The nanobody covered a surface of helices and adjoining loops on an Idiomarinaceae antitoxin Xre/MbcA/ParS-like toxin-binding domain-containing protein. This surface combined nonpolar side chains and glycines with polar and charged groups.

Target sequence: MHHEHYIPKTAQQPLKLTLKQKLGLPEDYPAMGDAIVQGFTFGVVASLAHETELSETEILNALNLPDRNKVQKRKRRRFTRVESNRIYALIEAIEASESLFEGKVCAAINWLKKPCKRLGGRSPIENLNSFFEFQQVISVIHRLEYGVFN

Starting nanobody sequence: QVQLVESGGGLVQAGGSLRLSCAASGFDVEENIMGWYRQAPGKQRELVAAISSFGYTIYGDSVKGRFTISRGNAKNTVYLQMNSLSVEDTAVYYCARKYFLREGGGSKPDVEYWGQGTQVTVSS

Modelled complex:
Amino acid sequence: MHHEHYIPKTAQQPLKLTLKQKLGLPEDYPAMGDAIVQGFTFGVVASLAHETELSETEILNALNLPDRNKVQKRKRRRFTRVESNRIYALIEAIEASESLFEGKVCAAINWLKKPCKRLGGRSPIENLNSFFEFQQVISVIHRLEYGVFN
Amino acid sequence: QVQLVESGGGLVQAGGSLRLSCAASGFDVEENIMGWYRQAPGKQRELVAAISSFGYTIYGDSVKGRFTISRGNAKNTVYLQMNSLSVEDTAVYYCARKYFLREGGGSKPDVEYWGQGTQVTVSS
Repeated sequence: MHHEHYIPKTAQQPLKLTLKQKLGLPEDYPAMGDAIVQGFTFGVVASLAHETELSETEILNALNLPDRNKVQKRKRRRFTRVESNRIYALIEAIEASESLFEGKVCAAINWLKKPCKRLGGRSPIENLNSFFEFQQVISVIHRLEYGVFN
Repeated sequence: QVQLVESGGGLVQAGGSLRLSCAASGFDVEENIMGWYRQAPGKQRELVAAISSFGYTIYGDSVKGRFTISRGNAKNTVYLQMNSLSVEDTAVYYCARKYFLREGGGSKPDVEYWGQGTQVTVSS
């Protein structure tokens, strides 16, 4: 017999900002889609590094992204749609994993960097470069959140 | 190199209006999160307003409805329109390039680059 079920954390207080809100990114789905098509600026990576204590280099390497100089030399000075989707995937993975650790970003980042058996021994942060990989990361987070692990 | 130069400060009567400008060089203001801060004598520097690279704005509670932050694309400049000024608005106002739209409250700085500031004095 089991009473095991997911008990969601208390709804976040109005004063707790999501990472998207802190970064000044759109909150609604259609507007976020437009932002990804337009392309994120390098400032989003800089802000992520600052918030998460990941280095810019760690983020660029994990997501296979061009460095600041290469982005700034582009006509639009922005990441492409594909590159911006990878950044969005990282933002989503961070926000999703924060819920596992009661909103503690440092704990979420530590988890994202550690080898994960369900991902073939690679870390979650190494698995954000395609939609399939991203979905696997999110699936792992949801399994942990709902206690399927037990 | 990155520079932020504020202008438009000065003396103004209570109830009046003033527009501050922040001319940026070394980067495009449209691609970055930009903000205005102020510091009154003996007080901590506080966020007044910020604008994201996608145009989303936030305001400090004491200035909501009276102040407006905006960007001028052609001049690579950030503006702060200040209406209905009172003596409590007297401060040095600083332009900033920010990491975050909102203040995070953490141990790390929210501001990447500061301007040198411009004085605003509101007389009764």

All structures and effects on binding were computed, and none was measured. Residues were numbered sequentially along each chain, not by an antibody scheme. Each mutant was made from, and compared with, the best design up to that point, called the parent.

## Serine 52 to tyrosine

Serine 52, in the binder's CDR2 loop, lay against target Gly24. With its replacement by tyrosine, predicted affinity fell. The mutant could not be placed reliably on the target. A glycine allows close approach, so there may have been too little room for an aromatic ring.

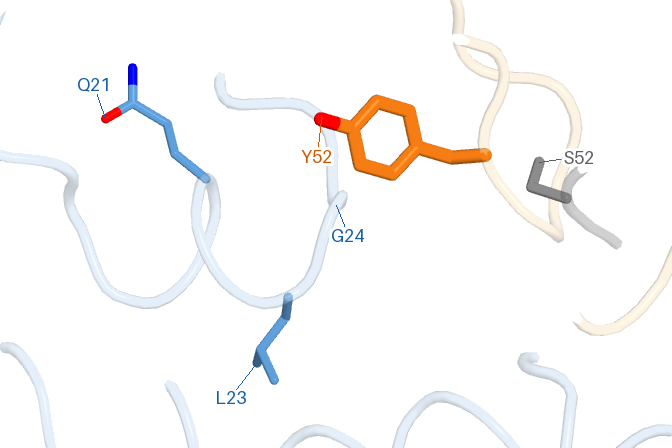
Serine 52 (gray) to tyrosine (orange), with target Gln21, Leu23 and Gly24 (blue). These views use one predicted model apiece and draw its polar contacts as dashes; only those that persist from model to model count as bonds in the text.

## Tyrosine 99 to glutamine

Glutamine replaced tyrosine 99 of CDR3, which rested on target His50 and hydrogen-bonded through its backbone to target Ser47. Predicted binding by the mutant trailed that of the parent. No dependable binding geometry emerged, but a flexible amide was plausibly a poor substitute for a ring beside the histidine.

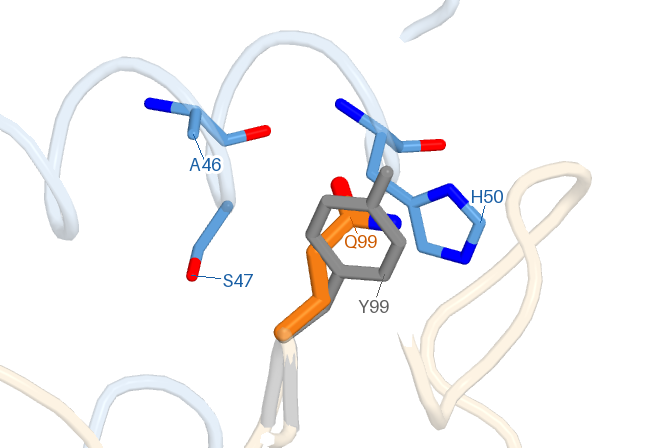
Tyrosine 99 to glutamine, overlaid on the parent's pose, with target Ala46, Ser47 and His50.

## Tyrosine 99 to valine

The same tyrosine, in contact with target Ser47 and His50, was changed to valine. Of the two designs, the parent was the better predicted binder. The mutant's placement was uncertain, although the result suggested that hydrophobicity alone was insufficient here.

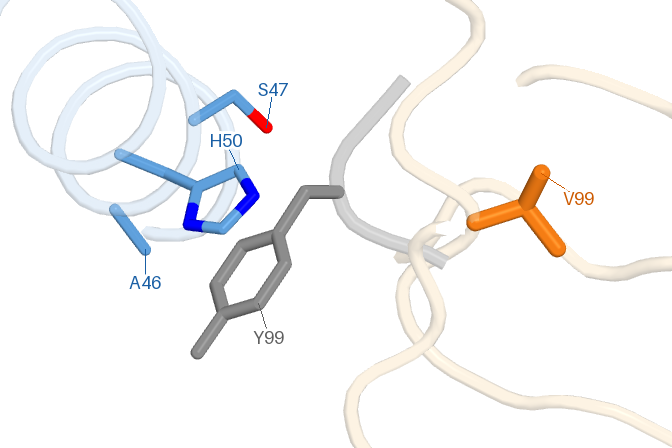
Tyrosine 99 to valine, overlaid on the parent's pose, with target Ala46, Ser47 and His50.

## Tyrosine 56 to isoleucine

Tyrosine 56 of CDR2 leaned on target Pro26. With isoleucine in its place, predicted affinity rose sharply, and this mutant became the parent. The isoleucine only grazed target Gly24, so its contacts did not explain the gain.

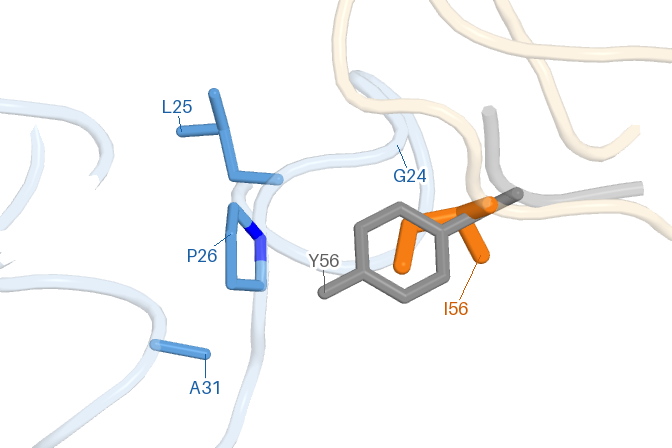
Tyrosine 56 to isoleucine, with target Gly24, Leu25, Pro26 and Ala31.

## Leucine 101 to histidine

Histidine replaced leucine 101 of CDR3, which covered target Gly24 and shared a backbone-to-backbone hydrogen bond with target Lys22. Modelled binding lagged far behind that of the parent, and new contacts could not be assigned with confidence. A polar, rigid ring may have fitted this stretch of target backbone less well than an aliphatic side chain.

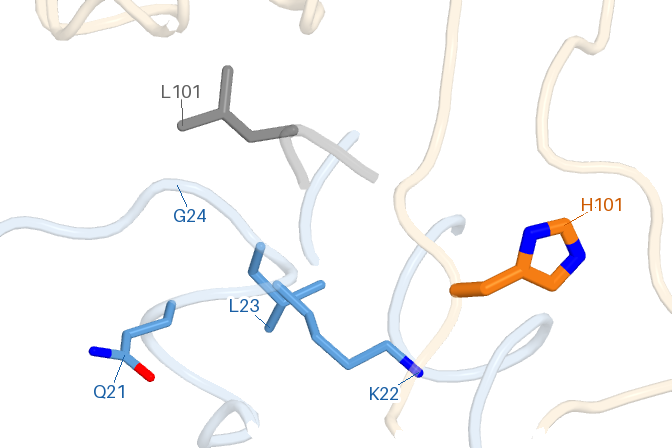
Leucine 101 to histidine, overlaid on the parent's pose, with target Gln21, Lys22, Leu23 and Gly24.

## Asparagine 32 to tyrosine

Asparagine 32 of CDR1, which had no persistent contact with the target, was changed to tyrosine. The mutant was the better predicted binder of the pair and was carried forward.

The tyrosine lay against target Gly43 and hydrogen-bonded to target Arg68. Binder Glu31 gained a hydrogen bond to target Gln72 while losing contact with target Arg77, and binder Lys108 reached target Glu51. The longer side chain probably bridged a gap, offering both a flat ring and a hydroxyl.

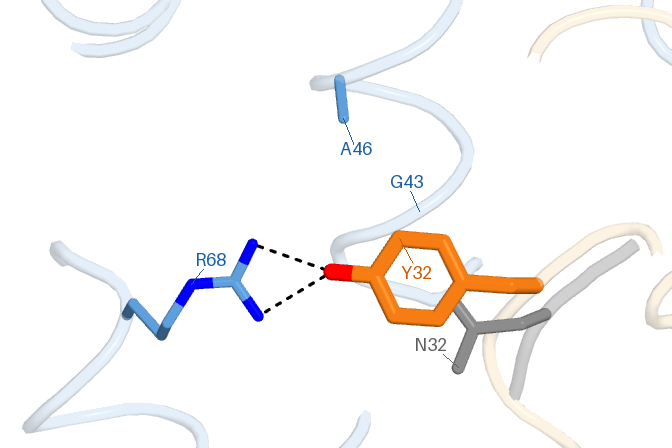
Asparagine 32 to tyrosine, with target Gly43, Ala46 and Arg68.

## Tyrosine 99 to glutamine alongside Tyr32 and Ile56

Glutamine again replaced tyrosine 99, which still engaged target Ser47 and His50. Computed affinity fell steeply. Glutamine kept both contacts, but binder Ile56 gave way to binder Phe54 at target Pro26, and binder Lys108 lost target Glu51. Because the backbone hydrogen bond survived, the loss pointed to a role for the aromatic side chain.

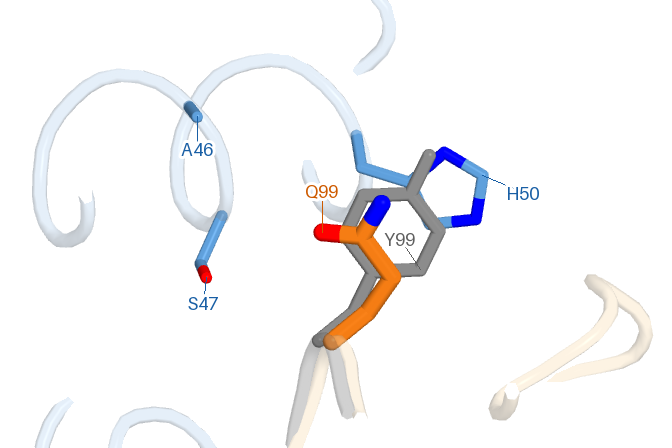
Tyrosine 99 to glutamine, with target Ala46, Ser47 and His50.

## Leucine 101 to tyrosine

Leucine 101, the binder's link to target Lys22 and Gly24, was changed to tyrosine. Predicted binding fell well short of the parent's. Both local contacts persisted, although binder Ile56 parted from target Leu25. The contacts explained little, but the histidine and tyrosine results together suggested that flat rings suited this site poorly.

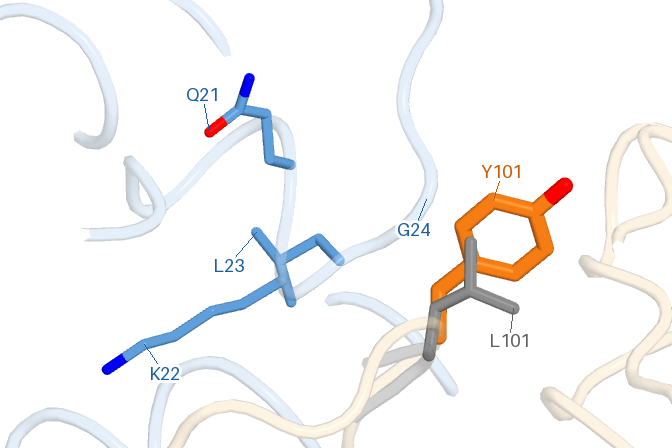
Leucine 101 to tyrosine, with target Gln21, Lys22, Leu23 and Gly24.

## Tyrosine 99 to threonine

Threonine took the place of tyrosine 99 beside target Ser47 and His50. Of the two designs, the parent was by far the better predicted binder. The mutant had no well-defined position on the target. Threonine retained a hydroxyl but presumably lacked the reach and surface of the ring.

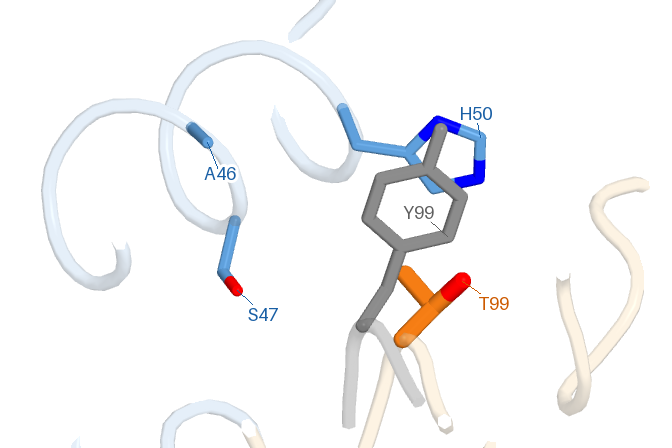
Tyrosine 99 to threonine, with target Ala46, Ser47 and His50.

## Tyrosine 99 to valine alongside Tyr32 and Ile56

Tyrosine 99, facing target Ser47 and His50, was also changed to valine in this parent. Predicted affinity dropped greatly. Valine preserved the backbone hydrogen bond and touched both target residues, while binder Lys108 lost target Glu51. A small branched group apparently could not reproduce the way a ring met the histidine.

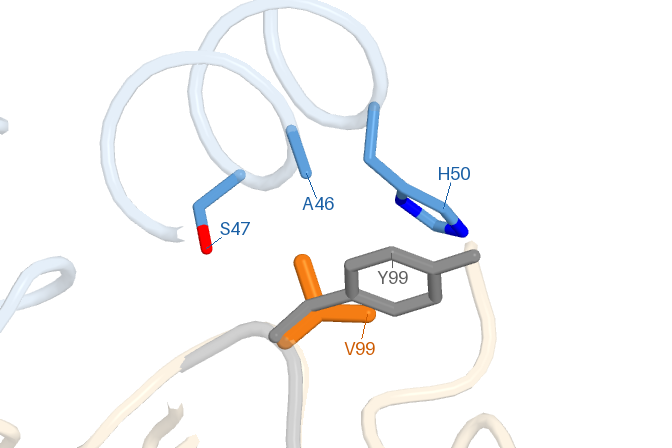
Tyrosine 99 to valine, with target Ala46, Ser47 and His50.

## Phenylalanine 54 to tryptophan

Tryptophan replaced phenylalanine 54 of CDR2, which sat among target Leu25, Ala35, Gln38 and Phe40. Modelled binding trailed that of the parent.

Tryptophan added target Gly24 and Val44 as neighbors and lost target Gln38. Binder Phe100 reached target Leu23, and binder Lys108 exchanged its contact with target Glu51 for a hydrogen bond to the backbone of target His50. Despite these new contacts, the larger ring may have fitted the mostly nonpolar patch less comfortably.

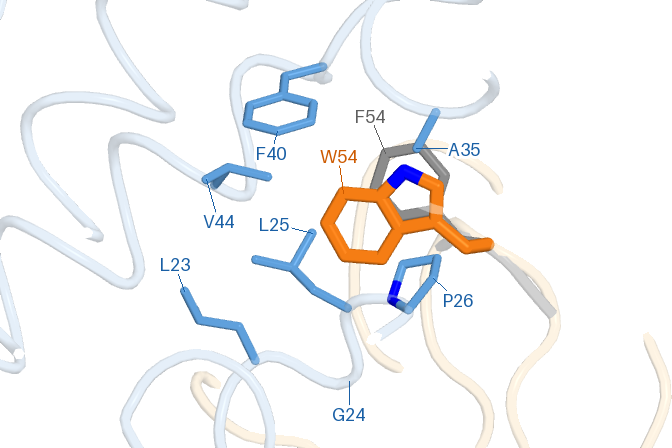
Phenylalanine 54 to tryptophan, with target residues including Gly24, Leu25, Ala35, Phe40 and Val44.

## Proline 109 to glutamate

Proline 109 of CDR3, which rested on target His50 and hydrogen-bonded to it through its own backbone, was changed to glutamate. The better predicted binder was the mutant, which became the parent.

Glutamate kept only the hydrogen bond. Binder Glu31 gained a backbone-to-backbone bond with target Gly43 but stopped packing against target Thr41, and binder Arg102 approached the like-charged target Lys22. Binder Tyr32 lost its bond to target Arg68, and binder Lys108 left target His50. These mixed changes gave no clear explanation, though removing proline's constraint may have let the loop settle better.

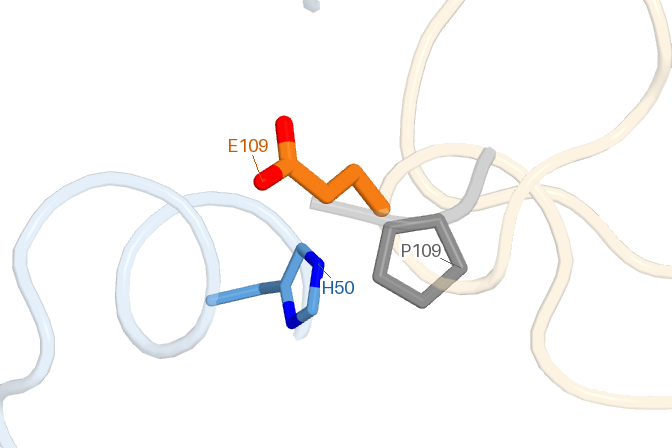
Proline 109 to glutamate, with target His50.

## Serine 53 to arginine

Serine 53 of CDR2 made only glancing contact with target Thr41 and Arg78. With arginine there, predicted affinity fell sharply, and no reliable arrangement of the complex was obtained. A long cationic side chain may have crowded the interface or been repelled by target Arg78.

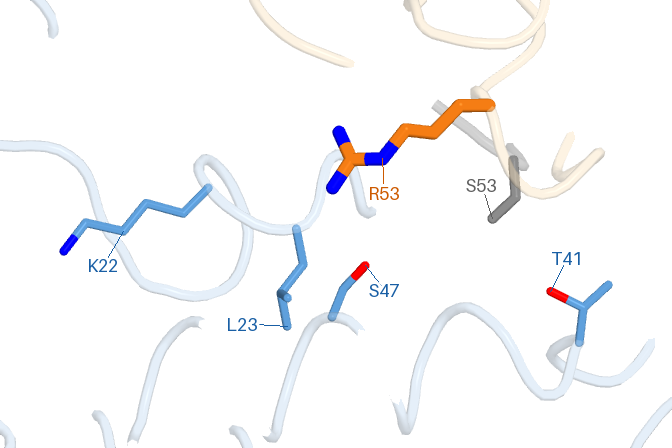
Serine 53 to arginine, with target Lys22, Leu23, Thr41 and Ser47.

## Isoleucine 56 to tyrosine

Isoleucine 56, by now lying against target Leu25 and Pro26, was returned to tyrosine. Predicted binding resembled that of the parent, and isoleucine was retained. Tyrosine touched the same two residues. The earlier advantage of isoleucine therefore seemed to depend on the rest of the binder, which had since acquired Tyr32 and Glu109.

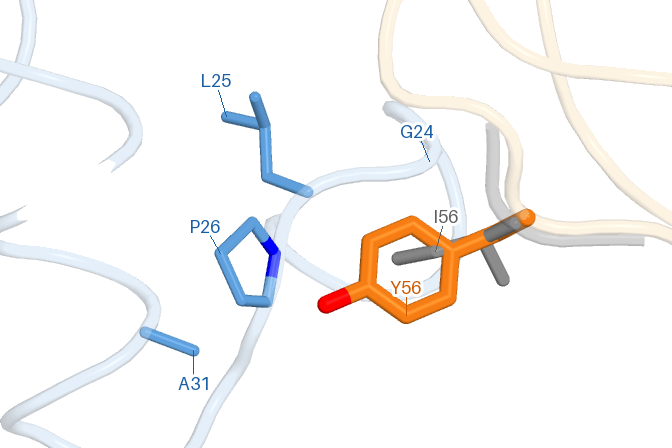
Isoleucine 56 to tyrosine, with target Gly24, Leu25, Pro26 and Ala31.

## Glutamate 31 to aspartate

Aspartate replaced glutamate 31 of CDR1, which formed a salt bridge with target Arg68, a hydrogen bond with target Gln72, and backbone hydrogen bonds to target Thr41 and Gly43. Neither design was the better predicted binder, so glutamate stayed.

Aspartate kept only the bond to target Thr41 and also packed against it, while binder Tyr32 regained its bond to target Arg68. These gains may have offset what the shorter side chain lost.

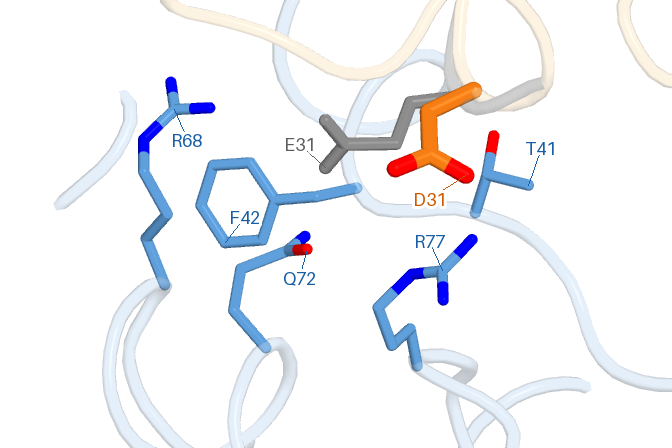
Glutamate 31 to aspartate, with target Thr41, Phe42, Arg68, Gln72 and Arg77.

## Tyrosine 99 to proline

Tyrosine 99, still bonded to target Ser47 and resting on target His50, was changed to proline. Computed affinity dropped steeply, and the mutant's contacts remained uncertain. Proline removed the aromatic surface, as had every replacement here, and may also have distorted the backbone.

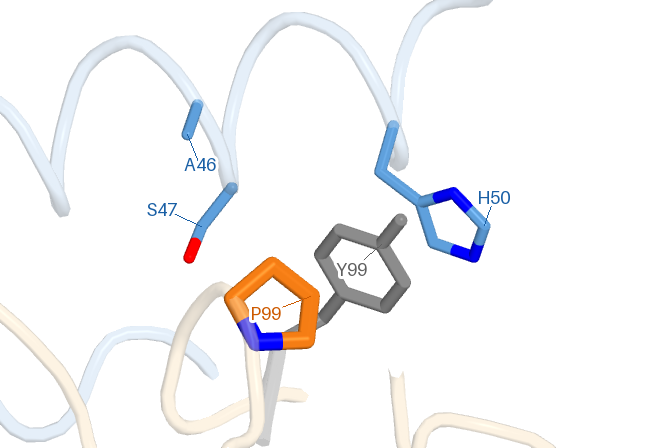
Tyrosine 99 to proline, overlaid on the parent's pose, with target Ala46, Ser47 and His50.

## The resulting design and the target's preferences

The best design carried tyrosine 56 to isoleucine, asparagine 32 to tyrosine and proline 109 to glutamate. It was predicted to bind far better than the starting nanobody, with a confidently modelled interface.

Final sequence: QVQLVESGGGLVQAGGSLRLSCAASGFDVEEYIMGWYRQAPGKQRELVAAISSFGITIYGDSVKGRFTISRGNAKNTVYLQMNSLSVEDTAVYYCARKYFLREGGGSKEDVEYWGQGTQVTVSS

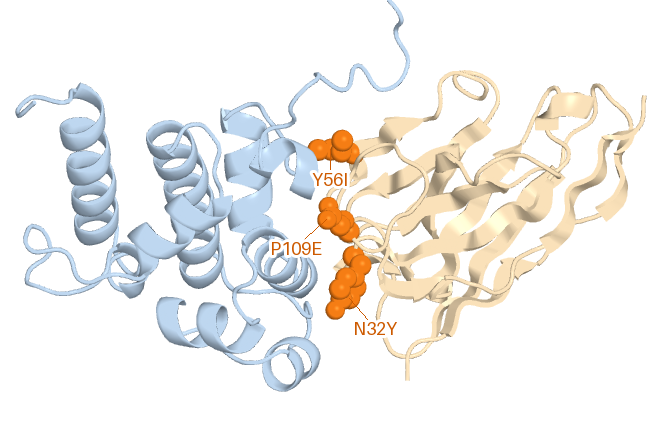
The final complex, with the target pale blue, the binder pale orange and the side chains that differ from the start as orange spheres.

In CDR3, the predictions favored tyrosine at binder position 99 against target His50 and leucine at 101 over target Gly24, each secured by a backbone hydrogen bond. Glutamate was preferred to proline at 109. Binder Phe100, among target Lys22, Ser47, His50 and Glu51, was never varied.

In CDR2, they favored phenylalanine at 54 on the nonpolar patch around target Leu25 and Phe40, and isoleucine at 56 near target Pro26, although tyrosine served about as well there in the final background. In CDR1, they favored tyrosine at 32 reaching target Gly43 and accepted either acidic residue at 31. The salt bridge from binder Asp28 to target Arg77 went untested.

The replacements to avoid, on these predictions, were glutamine, valine, threonine or proline at binder position 99, histidine or tyrosine at 101, and added bulk in CDR2 in the form of tyrosine at 52, arginine at 53 or tryptophan at 54.